Nanobody design against a cytidylate kinase-like protein

An isoleucine projecting from a helix lies at the heart of the site considered here, on a cytidylate kinase-like family protein from Eubacteriales. Around it are other hydrophobic side chains, a short strand, several arginines and some acidic residues. The binder is a nanobody of 126 residues. All structures and binding outcomes below are computed predictions rather than measurements.

Target sequence: MGTHVITIAREYGSGGRRIGMMLARELGYNYYDREIMQLASIDSGISEALFAQADERTKGFSLFRAIRAMNGGEFVPSPPDRDDFISDENLFRYQARVIQTLCDTEDCVIVGRCGDYILRERENVLKLFVHAPMDVRIDVVRDVDGLNASEAERRIRRIDKRRAEYYRCFTGQDWQDARNYDLCLNTGRMSWEQCRDLVRACMRIRFEDFDH

Starting nanobody: EVQLLESGGGLVQAGDSLRLSCAASGRTDDIYVMGWFRQAPGKEREFVAAIFPLIGIAYYADSVKGRFTISRDNAKNTVYLQMNSLKPEDTAIYYCAATERLVYDLGKLLEIMLYWGQGTQVTVSS

In silico complex, binder last:
Amino acid sequence: MGTHVITIAREYGSGGRRIGMMLARELGYNYYDREIMQLASIDSGISEALFAQADERTKGFSLFRAIRAMNGGEFVPSPPDRDDFISDENLFRYQARVIQTLCDTEDCVIVGRCGDYILRERENVLKLFVHAPMDVRIDVVRDVDGLNASEAERRIRRIDKRRAEYYRCFTGQDWQDARNYDLCLNTGRMSWEQCRDLVRACMRIRFEDFDH
Amino acid sequence: EVQLLESGGGLVQAGDSLRLSCAASGRTDDIYVMGWFRQAPGKEREFVAAIFPLIGIAYYADSVKGRFTISRDNAKNTVYLQMNSLKPEDTAIYYCAATERLVYDLGKLLEIMLYWGQGTQVTVSS
Repeated sequence: MGTHVITIAREYGSGGRRIGMMLARELGYNYYDREIMQLASIDSGISEALFAQADERTKGFSLFRAIRAMNGGEFVPSPPDRDDFISDENLFRYQARVIQTLCDTEDCVIVGRCGDYILRERENVLKLFVHAPMDVRIDVVRDVDGLNASEAERRIRRIDKRRAEYYRCFTGQDWQDARNYDLCLNTGRMSWEQCRDLVRACMRIRFEDFDH
Repeated sequence: EVQLLESGGGLVQAGDSLRLSCAASGRTDDIYVMGWFRQAPGKEREFVAAIFPLIGIAYYADSVKGRFTISRDNAKNTVYLQMNSLKPEDTAIYYCAATERLVYDLGKLLEIMLYWGQGTQVTVSS
């Protein structure tokens, strides 16, 4: 009757996205990540609502009005080539409203975008953090990205740093803090299939109406 | 390690419809995007349509919007391209493609495709 949602935060190269896709396929849940949400937002004309003109029929209208209120009622468009903090904050708020709606309307897996924080007050959500030792993550990134070990480690550290900074910027919290999550999974010690099975077991324990 | 097999091409007249199929086999669990591209004689391969199989979100080239529909059957690991109101300029070899790479720019879908089918010919006569 009610929906169930799984949120996944993850270290780069830990397999968190792959576990999320695996769960979505097996449970028949829709799968969402940063890239899909950005593409869906762009196709709905949300960029136009944020930067050019109000459109009262879009979710962006509420965010557009909030931006005008912060600027004293005047709309001041940002140039497209600037690193614009206001633009990033608007996008976060937009995606947070989408995530809240998904939680109300469908069974889904949400990877990244501070989904654990956005849905922190919801009872129908299982919040995961996926991690692995650096040497395991280096091997994964070498294979996926075609990099040597040094290049792979540098990319891992850069992406993890950006994820941590994004998370802190919008939540005020440490991204890797175990207290943010219901379950932390170490893919250096368990296969992705074992992690999937553990998540399914946790769902059965946590939710009486989960039948998978 | 993913194999893609297209079918459904043929010779039709302008205004007709065709349905293309692309069945994926092998290690299909990681497929993030599947799509259709086409190449007319003497021209570069161009994007037609794509789908994210796990949520069913579809995207189309402007030249085919409203006429073509991409869909999926996840149980069969198959995507379909329903082509309606065909025009002579739709004549091309149609290729199925798939990738496990992340997509954040729809203008770069061709560049990120890792697996390609053999192609199926669609010919639309006047």

Residues are numbered sequentially along each chain, not by an antibody scheme. At the start, the nanobody's CDR1 loop lies against target Arg18, Met21, Arg25, Asp33 and Ile36. CDR2 covers the target strand from Asn30 to Tyr32 along with Ile36 and Leu39, and CDR3 reaches target Arg17, Glu35 and Leu39. Each step makes one or more mutations in the baseline, the best design so far, and is compared with it.

Step 1. With p.Glu100Asp/p.Tyr104Ala, both in CDR3, the design ranks higher than the start. Binder Glu100 only grazes target Arg17, whereas Asp100 makes a backbone hydrogen bond to it and a salt bridge with target Arg18. Binder residue 104 brushes target Leu39 as either tyrosine or alanine, and the pose shifts. The shorter acid plausibly fits the arginine pair better, but the two mutations cannot be credited separately. Both enter the baseline.

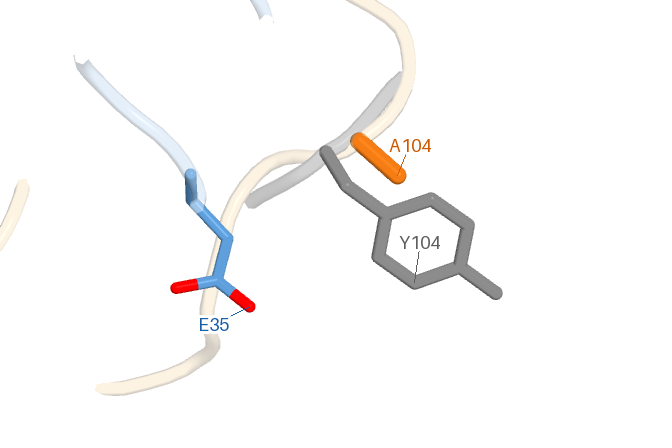
The p.Tyr104Ala mutation near target Glu35, with the old side chain gray, the new one orange and target residues blue. Each close-up shows one of several predicted models, with close polar atoms joined by dashes; only those that persist from model to model count as bonds in the text.

Step 2. The CDR3 mutation p.Leu102Ser ranks higher and is carried forward. Leucine lies against target Arg17 and Glu35, while serine keeps only Glu35. Elsewhere, binder Tyr59 settles onto target Leu39 and Asp43, and binder Ala104 onto Glu35. A small, neutral, polar residue probably suits these charged surroundings and lets other parts of the nanobody seat more closely.

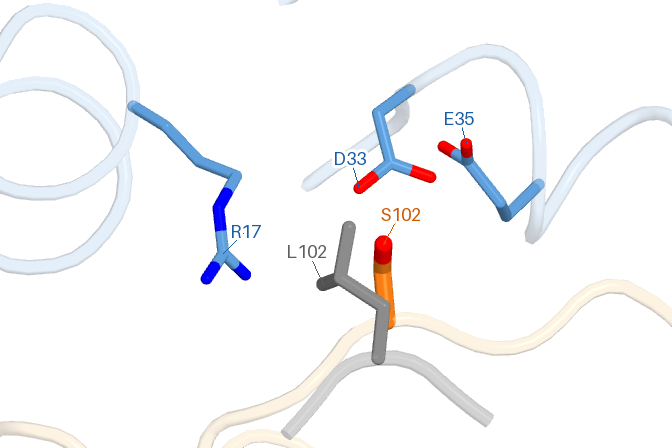
The p.Leu102Ser mutation with target Arg17, Asp33 and Glu35.

Step 3. In CDR1, p.Tyr32His ranks far lower. Binder Tyr32 rests against target Met21, Asp33 and Ile36 and hydrogen-bonds to Asp33. With histidine, the complex cannot be modelled with confidence, so there are no new contacts to inspect. The smaller ring presumably cannot both cover the hydrophobic surface and reach the aspartate.

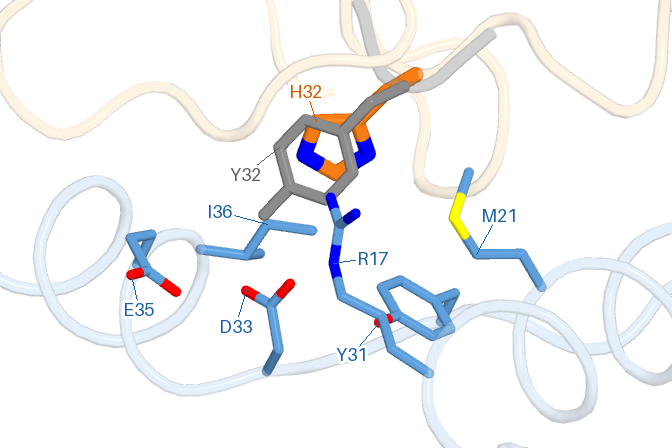
The p.Tyr32His mutation among target Arg17, Met21, Tyr31, Asp33, Glu35 and Ile36.

Step 4. The design carrying p.Leu106Phe, in CDR3, ranks lower. Leucine nestles against target Leu39, but phenylalanine finds no consistent partner. Binder Ala104 loses target Glu35 and Gln38, and binder Asp29 comes near the like charge of target Glu193. The rigid ring seems to fit poorly where a branched aliphatic chain sits well.

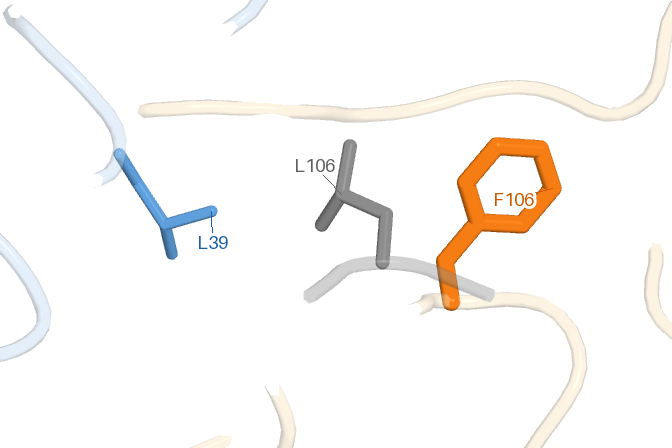
The p.Leu106Phe mutation beside target Leu39.

Step 5. At the same position, p.Leu106Asn ranks far lower. The contact with target Leu39 again disappears, and the pose moves. Binder Ser102 and the Ala104 backbone gain hydrogen bonds to target Glu35, but packing is lost between Ser102 and Glu35, Ala104 and target Gln38, and binder Tyr59 and target Asp43. Taken with step 4, this suggests that position 106 needs both the shape and the hydrophobicity of leucine.

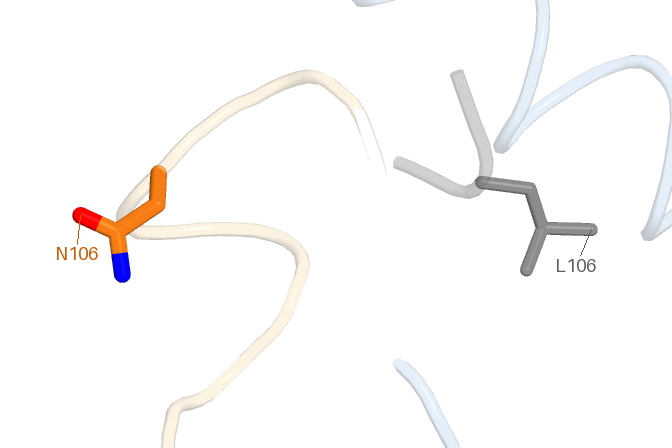
The p.Leu106Asn mutation, with the old binder laid onto the new pose and no target residue close enough to draw.

Step 6. Combining p.Asp30Ser/p.Leu54Tyr gives a design that ranks far lower. In CDR1, serine gives up the salt bridge with target Arg18 and only skims Arg18 and Met21. In CDR2, tyrosine still lies on target Met21, Arg25 and Tyr31, but lacks the backbone-to-backbone hydrogen bond that Leu54 makes with Tyr31. Either loss, or both, could account for the drop.

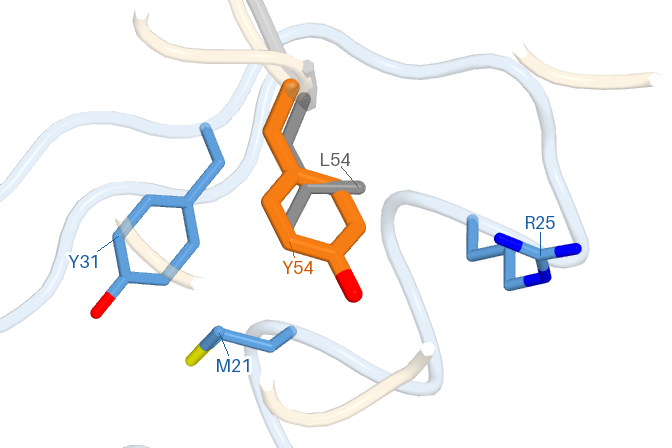
The p.Leu54Tyr mutation with target Met21, Arg25 and Tyr31.

Step 7. The CDR2 mutation p.Ile57Arg ranks about level with the baseline and is not kept. Packing on target Phe61 gives way to a salt bridge with target Asp43. Binder Tyr59 gains a hydrogen bond to Asp43 and binder Ile55 reaches target Tyr31, but binder Phe52 leaves target Ile36, and binder Arg27 approaches the like charge of target Arg18. Gains and losses appear to cancel.

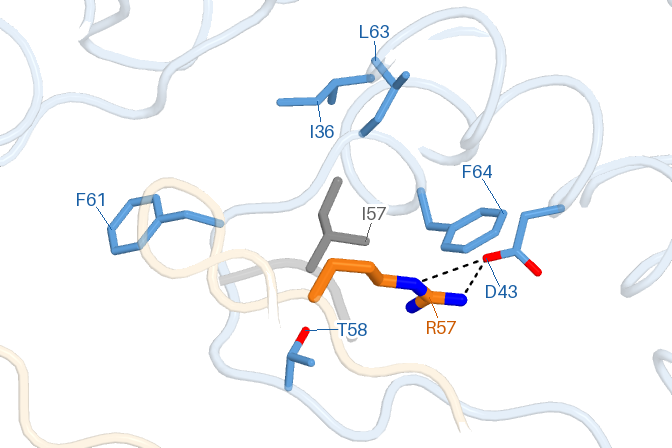
The p.Ile57Arg mutation with target Ile36, Asp43, Thr58, Phe61, Leu63 and Phe64.

Step 8. The pair p.Leu54Gly/p.Asp100Glu ranks lower. Glycine preserves the backbone hydrogen bond with target Tyr31 but has no side chain to lay against Met21, Arg25 and Tyr31. Glu100 retains the backbone bond to target Arg17 while losing both packing and the salt bridge at target Arg18, which binder Arg27 now approaches. The cost cannot be divided between the two mutations.

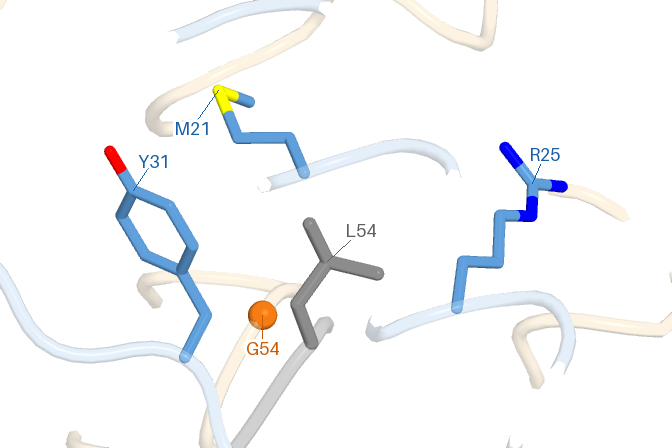
The p.Leu54Gly mutation with target Met21, Arg25 and Tyr31.

Step 9. With p.Tyr32Met, the design ranks far lower, and no reliable pose emerges. Methionine is hydrophobic enough for target Met21 and Ile36, but it offers neither a flat ring nor a hydroxyl for target Asp33. Flexible hydrophobic bulk appears to be insufficient here.

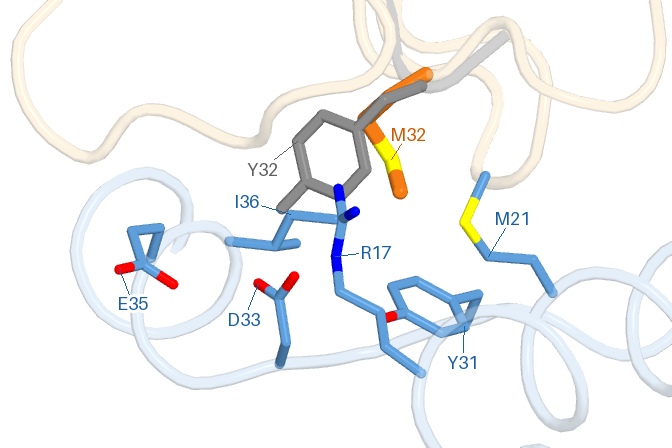
The p.Tyr32Met mutation among target Arg17, Met21, Tyr31, Asp33, Glu35 and Ile36.

Step 10. The mutation p.Tyr32Leu also ranks far lower, again leaving the nanobody's placement uncertain. Leucine is shorter than tyrosine, and its side chain cannot hydrogen-bond to target Asp33. The histidine, methionine and leucine results together suggest that this position depends on tyrosine's combination of reach, aromatic surface and polar tip.

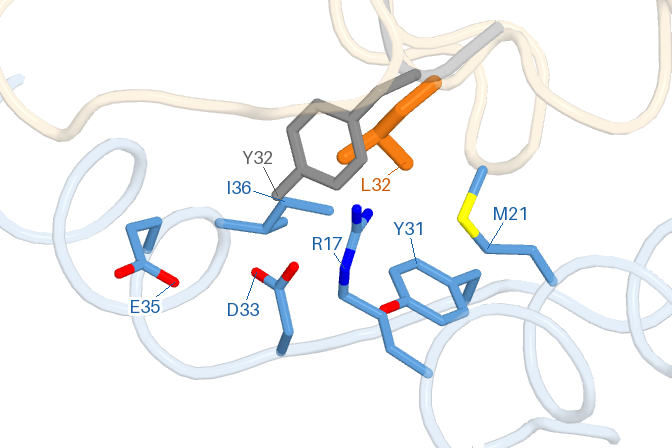
The p.Tyr32Leu mutation among target Arg17, Met21, Tyr31, Asp33, Glu35 and Ile36.

Step 11. Introducing p.Leu54Asn/p.Asp100Glu ranks far lower. Asparagine makes only glancing contact with target Met21, Arg25, Tyr29, Asn30 and Tyr31, and the backbone bond to Tyr31 is gone. Glu100 again keeps target Arg17 and loses Arg18. Since step 8 shares that mutation, asparagine seems to be tolerated even less than glycine at position 54, perhaps because glycine at least preserves the backbone pairing.

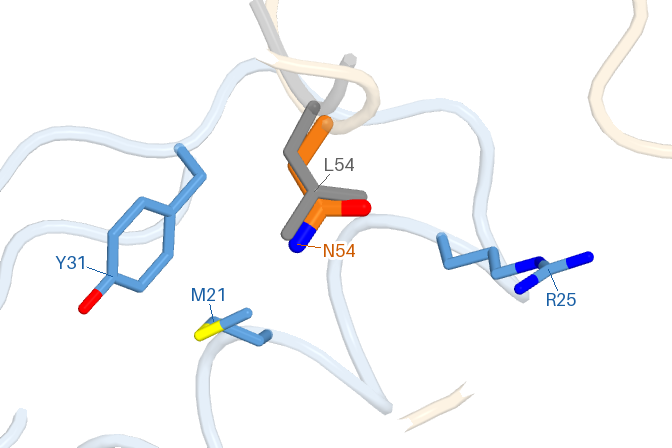
The p.Leu54Asn mutation with target Met21, Arg25 and Tyr31.

Step 12. The design with p.Thr28Ile/p.Ile55Phe ranks lower. In CDR1, a faint contact with target Arg25 becomes a backbone hydrogen bond. In CDR2, Ile55 touches target Asn30, Tyr32, Ile36 and Phe61, whereas phenylalanine keeps only Tyr32 and Ile36. Binder Tyr59 also leaves target Leu39, and binder Ala104 leaves target Glu35 and Gln38. The ring may be too bulky, although neither mutation is tested alone.

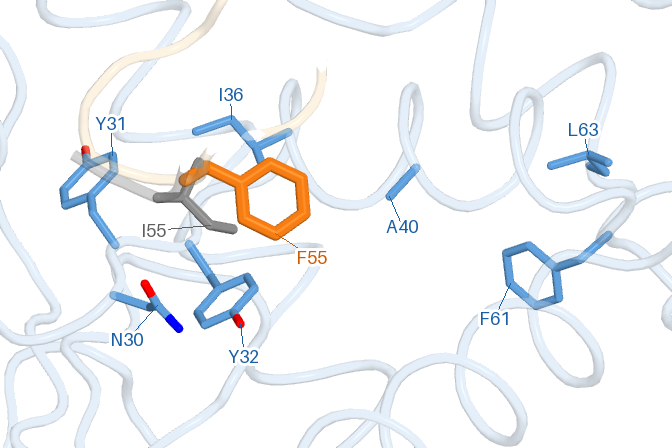
The p.Ile55Phe mutation with target Asn30, Tyr31, Tyr32, Ile36, Ala40, Phe61 and Leu63.

Step 13. Together, p.Ile55Val/p.Ser102Asp rank lower. Valine keeps target Asn30, Tyr32 and Ile36 but not Phe61. Asp102 trades the serine's contact with target Glu35 for packing and a salt bridge with target Arg17, and it sits close to the negative charge of target Asp33. The pose shifts, with binder Tyr59 losing target Leu39 and Asp43 and binder Ala104 losing Glu35. Charge repulsion is a possible cause, but this step alone cannot separate the mutations.

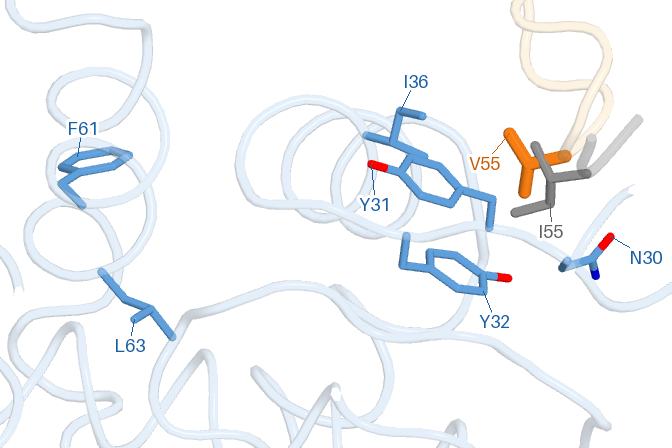
The p.Ile55Val mutation with target Asn30, Tyr31, Tyr32, Ile36, Phe61 and Leu63.

Step 14. For p.Phe52Met/p.Asp100Glu, the design ranks lower. Binder Phe52, in CDR2, spans target Ile36 and Leu39, while methionine reaches only Ile36. Glu100 once more holds target Arg17 but not Arg18. Binder Tyr59 comes away from target Leu39 and Asp43, and binder Ala104 from target Gln38. Both mutations remove contacts, so either may contribute.

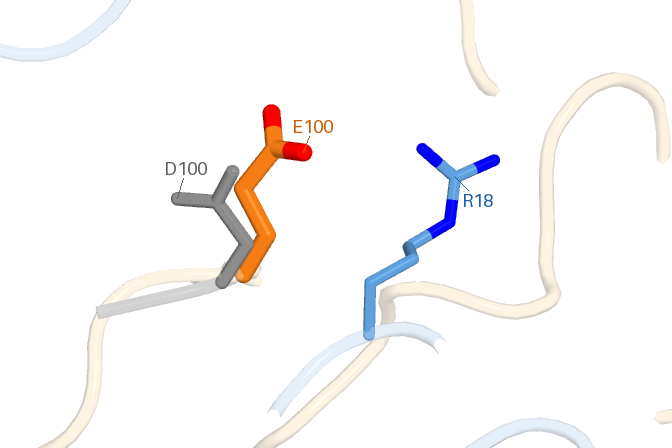
The p.Asp100Glu mutation beside target Arg18.

Step 15. By itself, p.Phe52Ile ranks lower. Like methionine, isoleucine keeps target Ile36 and lets go of Leu39, and binder Tyr59 loses target Asp43. The breadth of the phenyl ring is probably what allows one side chain to cover two hydrophobic residues on successive turns of the helix.

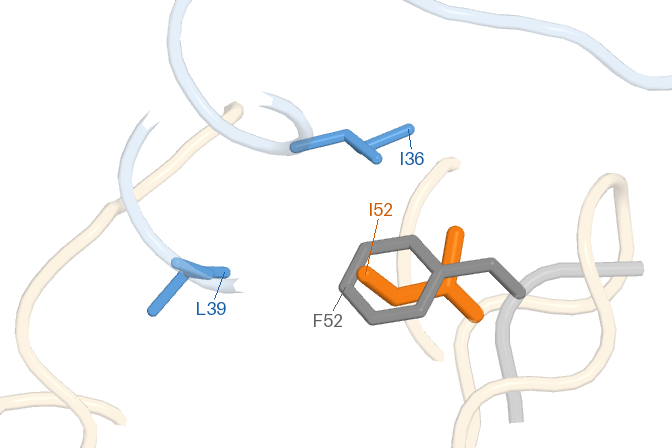
The p.Phe52Ile mutation with target Ile36 and Leu39.

Step 16. The CDR3 mutation p.Gly107Glu leaves the ranking essentially unchanged and is not adopted. Neither residue has a lasting contact with the target, although binder Ala104 loses target Gln38. The position seems to lie outside the interface, where an added charge matters little.

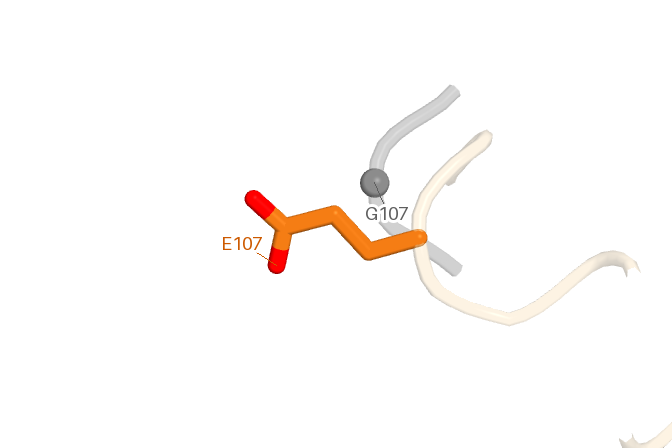
The p.Gly107Glu mutation, with no target residue near enough to draw.

Step 17. On its own, p.Ile55Val ranks higher and joins the baseline. Valine retains target Asn30, Tyr32 and Ile36 and drops Phe61, while binder Ala104 loses target Gln38. These contacts do not explain the gain, though a smaller branched residue may fit more easily. The result does clarify step 13: since valine alone helps, Asp102 is the likely cause of that decline, despite its salt bridge.

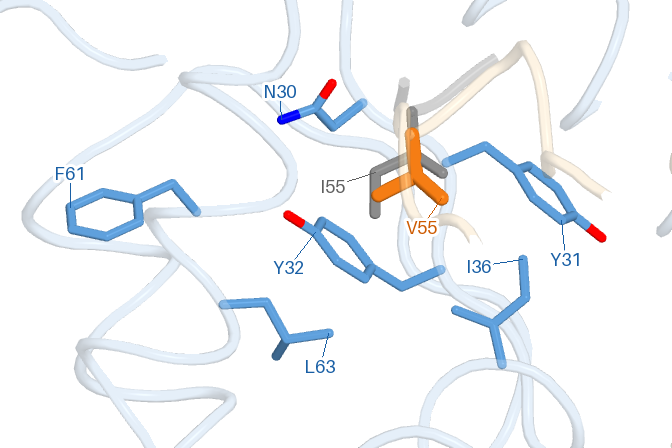
The p.Ile55Val mutation with target Asn30, Tyr31, Tyr32, Ile36, Phe61 and Leu63.

Step 18. With p.Asp105Asn in CDR3, the design ranks about the same, and the baseline stays as it is. Aspartate has no regular partner on the target, and asparagine merely brushes target Leu39. Removing this peripheral charge appears to make little difference.

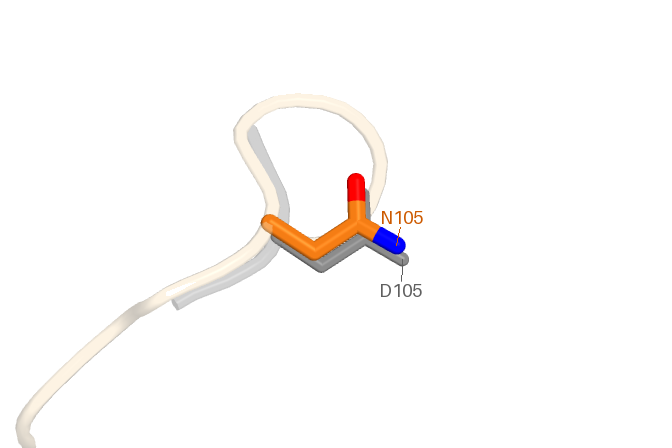
The p.Asp105Asn mutation, with no target residue within drawing distance.

The best design is that of step 17, carrying p.Ile55Val/p.Glu100Asp/p.Leu102Ser/p.Tyr104Ala. It ranks far higher than the starting nanobody, and its interface is predicted with confidence.

Final nanobody: EVQLLESGGGLVQAGDSLRLSCAASGRTDDIYVMGWFRQAPGKEREFVAAIFPLVGIAYYADSVKGRFTISRDNAKNTVYLQMNSLKPEDTAIYYCAATDRSVADLGKLLEIMLYWGQGTQVTVSS

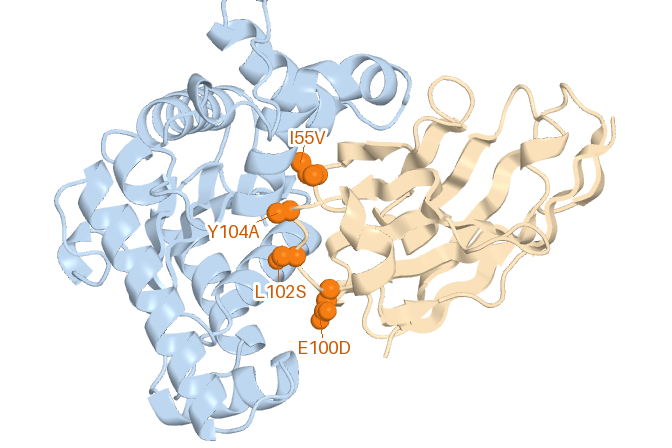
The whole final complex, with the target pale blue, the binder pale orange and the side chains that differ from the start as orange spheres.

Against this target, the predictions favor a closely fitted hydrophobic core. Binder position 32 needs tyrosine, which covers target Met21, Tyr31 and Ile36 and hydrogen-bonds to Asp33. Phenylalanine at binder position 52 spans target Ile36 and Leu39, and leucine at 106 meets Leu39, supported by binder Tyr59. Along the target strand, the preferred arrangement is leucine at binder position 54, with its backbone paired to target Tyr31, and a compact valine at 55.

At the charged rim, the favored design places binder Asp30 and Asp100 against target Arg18, with small neutral residues at 102 and 104 beside target Glu35. Of these, only Ser102 is shown to help on its own. Binder Ile57 rests on target Phe64 and framework Asn77 hydrogen-bonds to target Arg25, while positions 57, 105 and 107 each tolerate the one substitution tried.

The predictions argue against replacing binder Tyr32, giving up the ring at 52, putting an aromatic or polar residue at 106, or placing an acid at 102 near target Asp33. Designs that lose the Arg18 salt bridges, alter Leu54 or enlarge residue 55 also rank lower, though always with a second mutation present. Above all, they favor side chains that preserve the surrounding packing over those that add a salt bridge or hydrogen bond at its expense.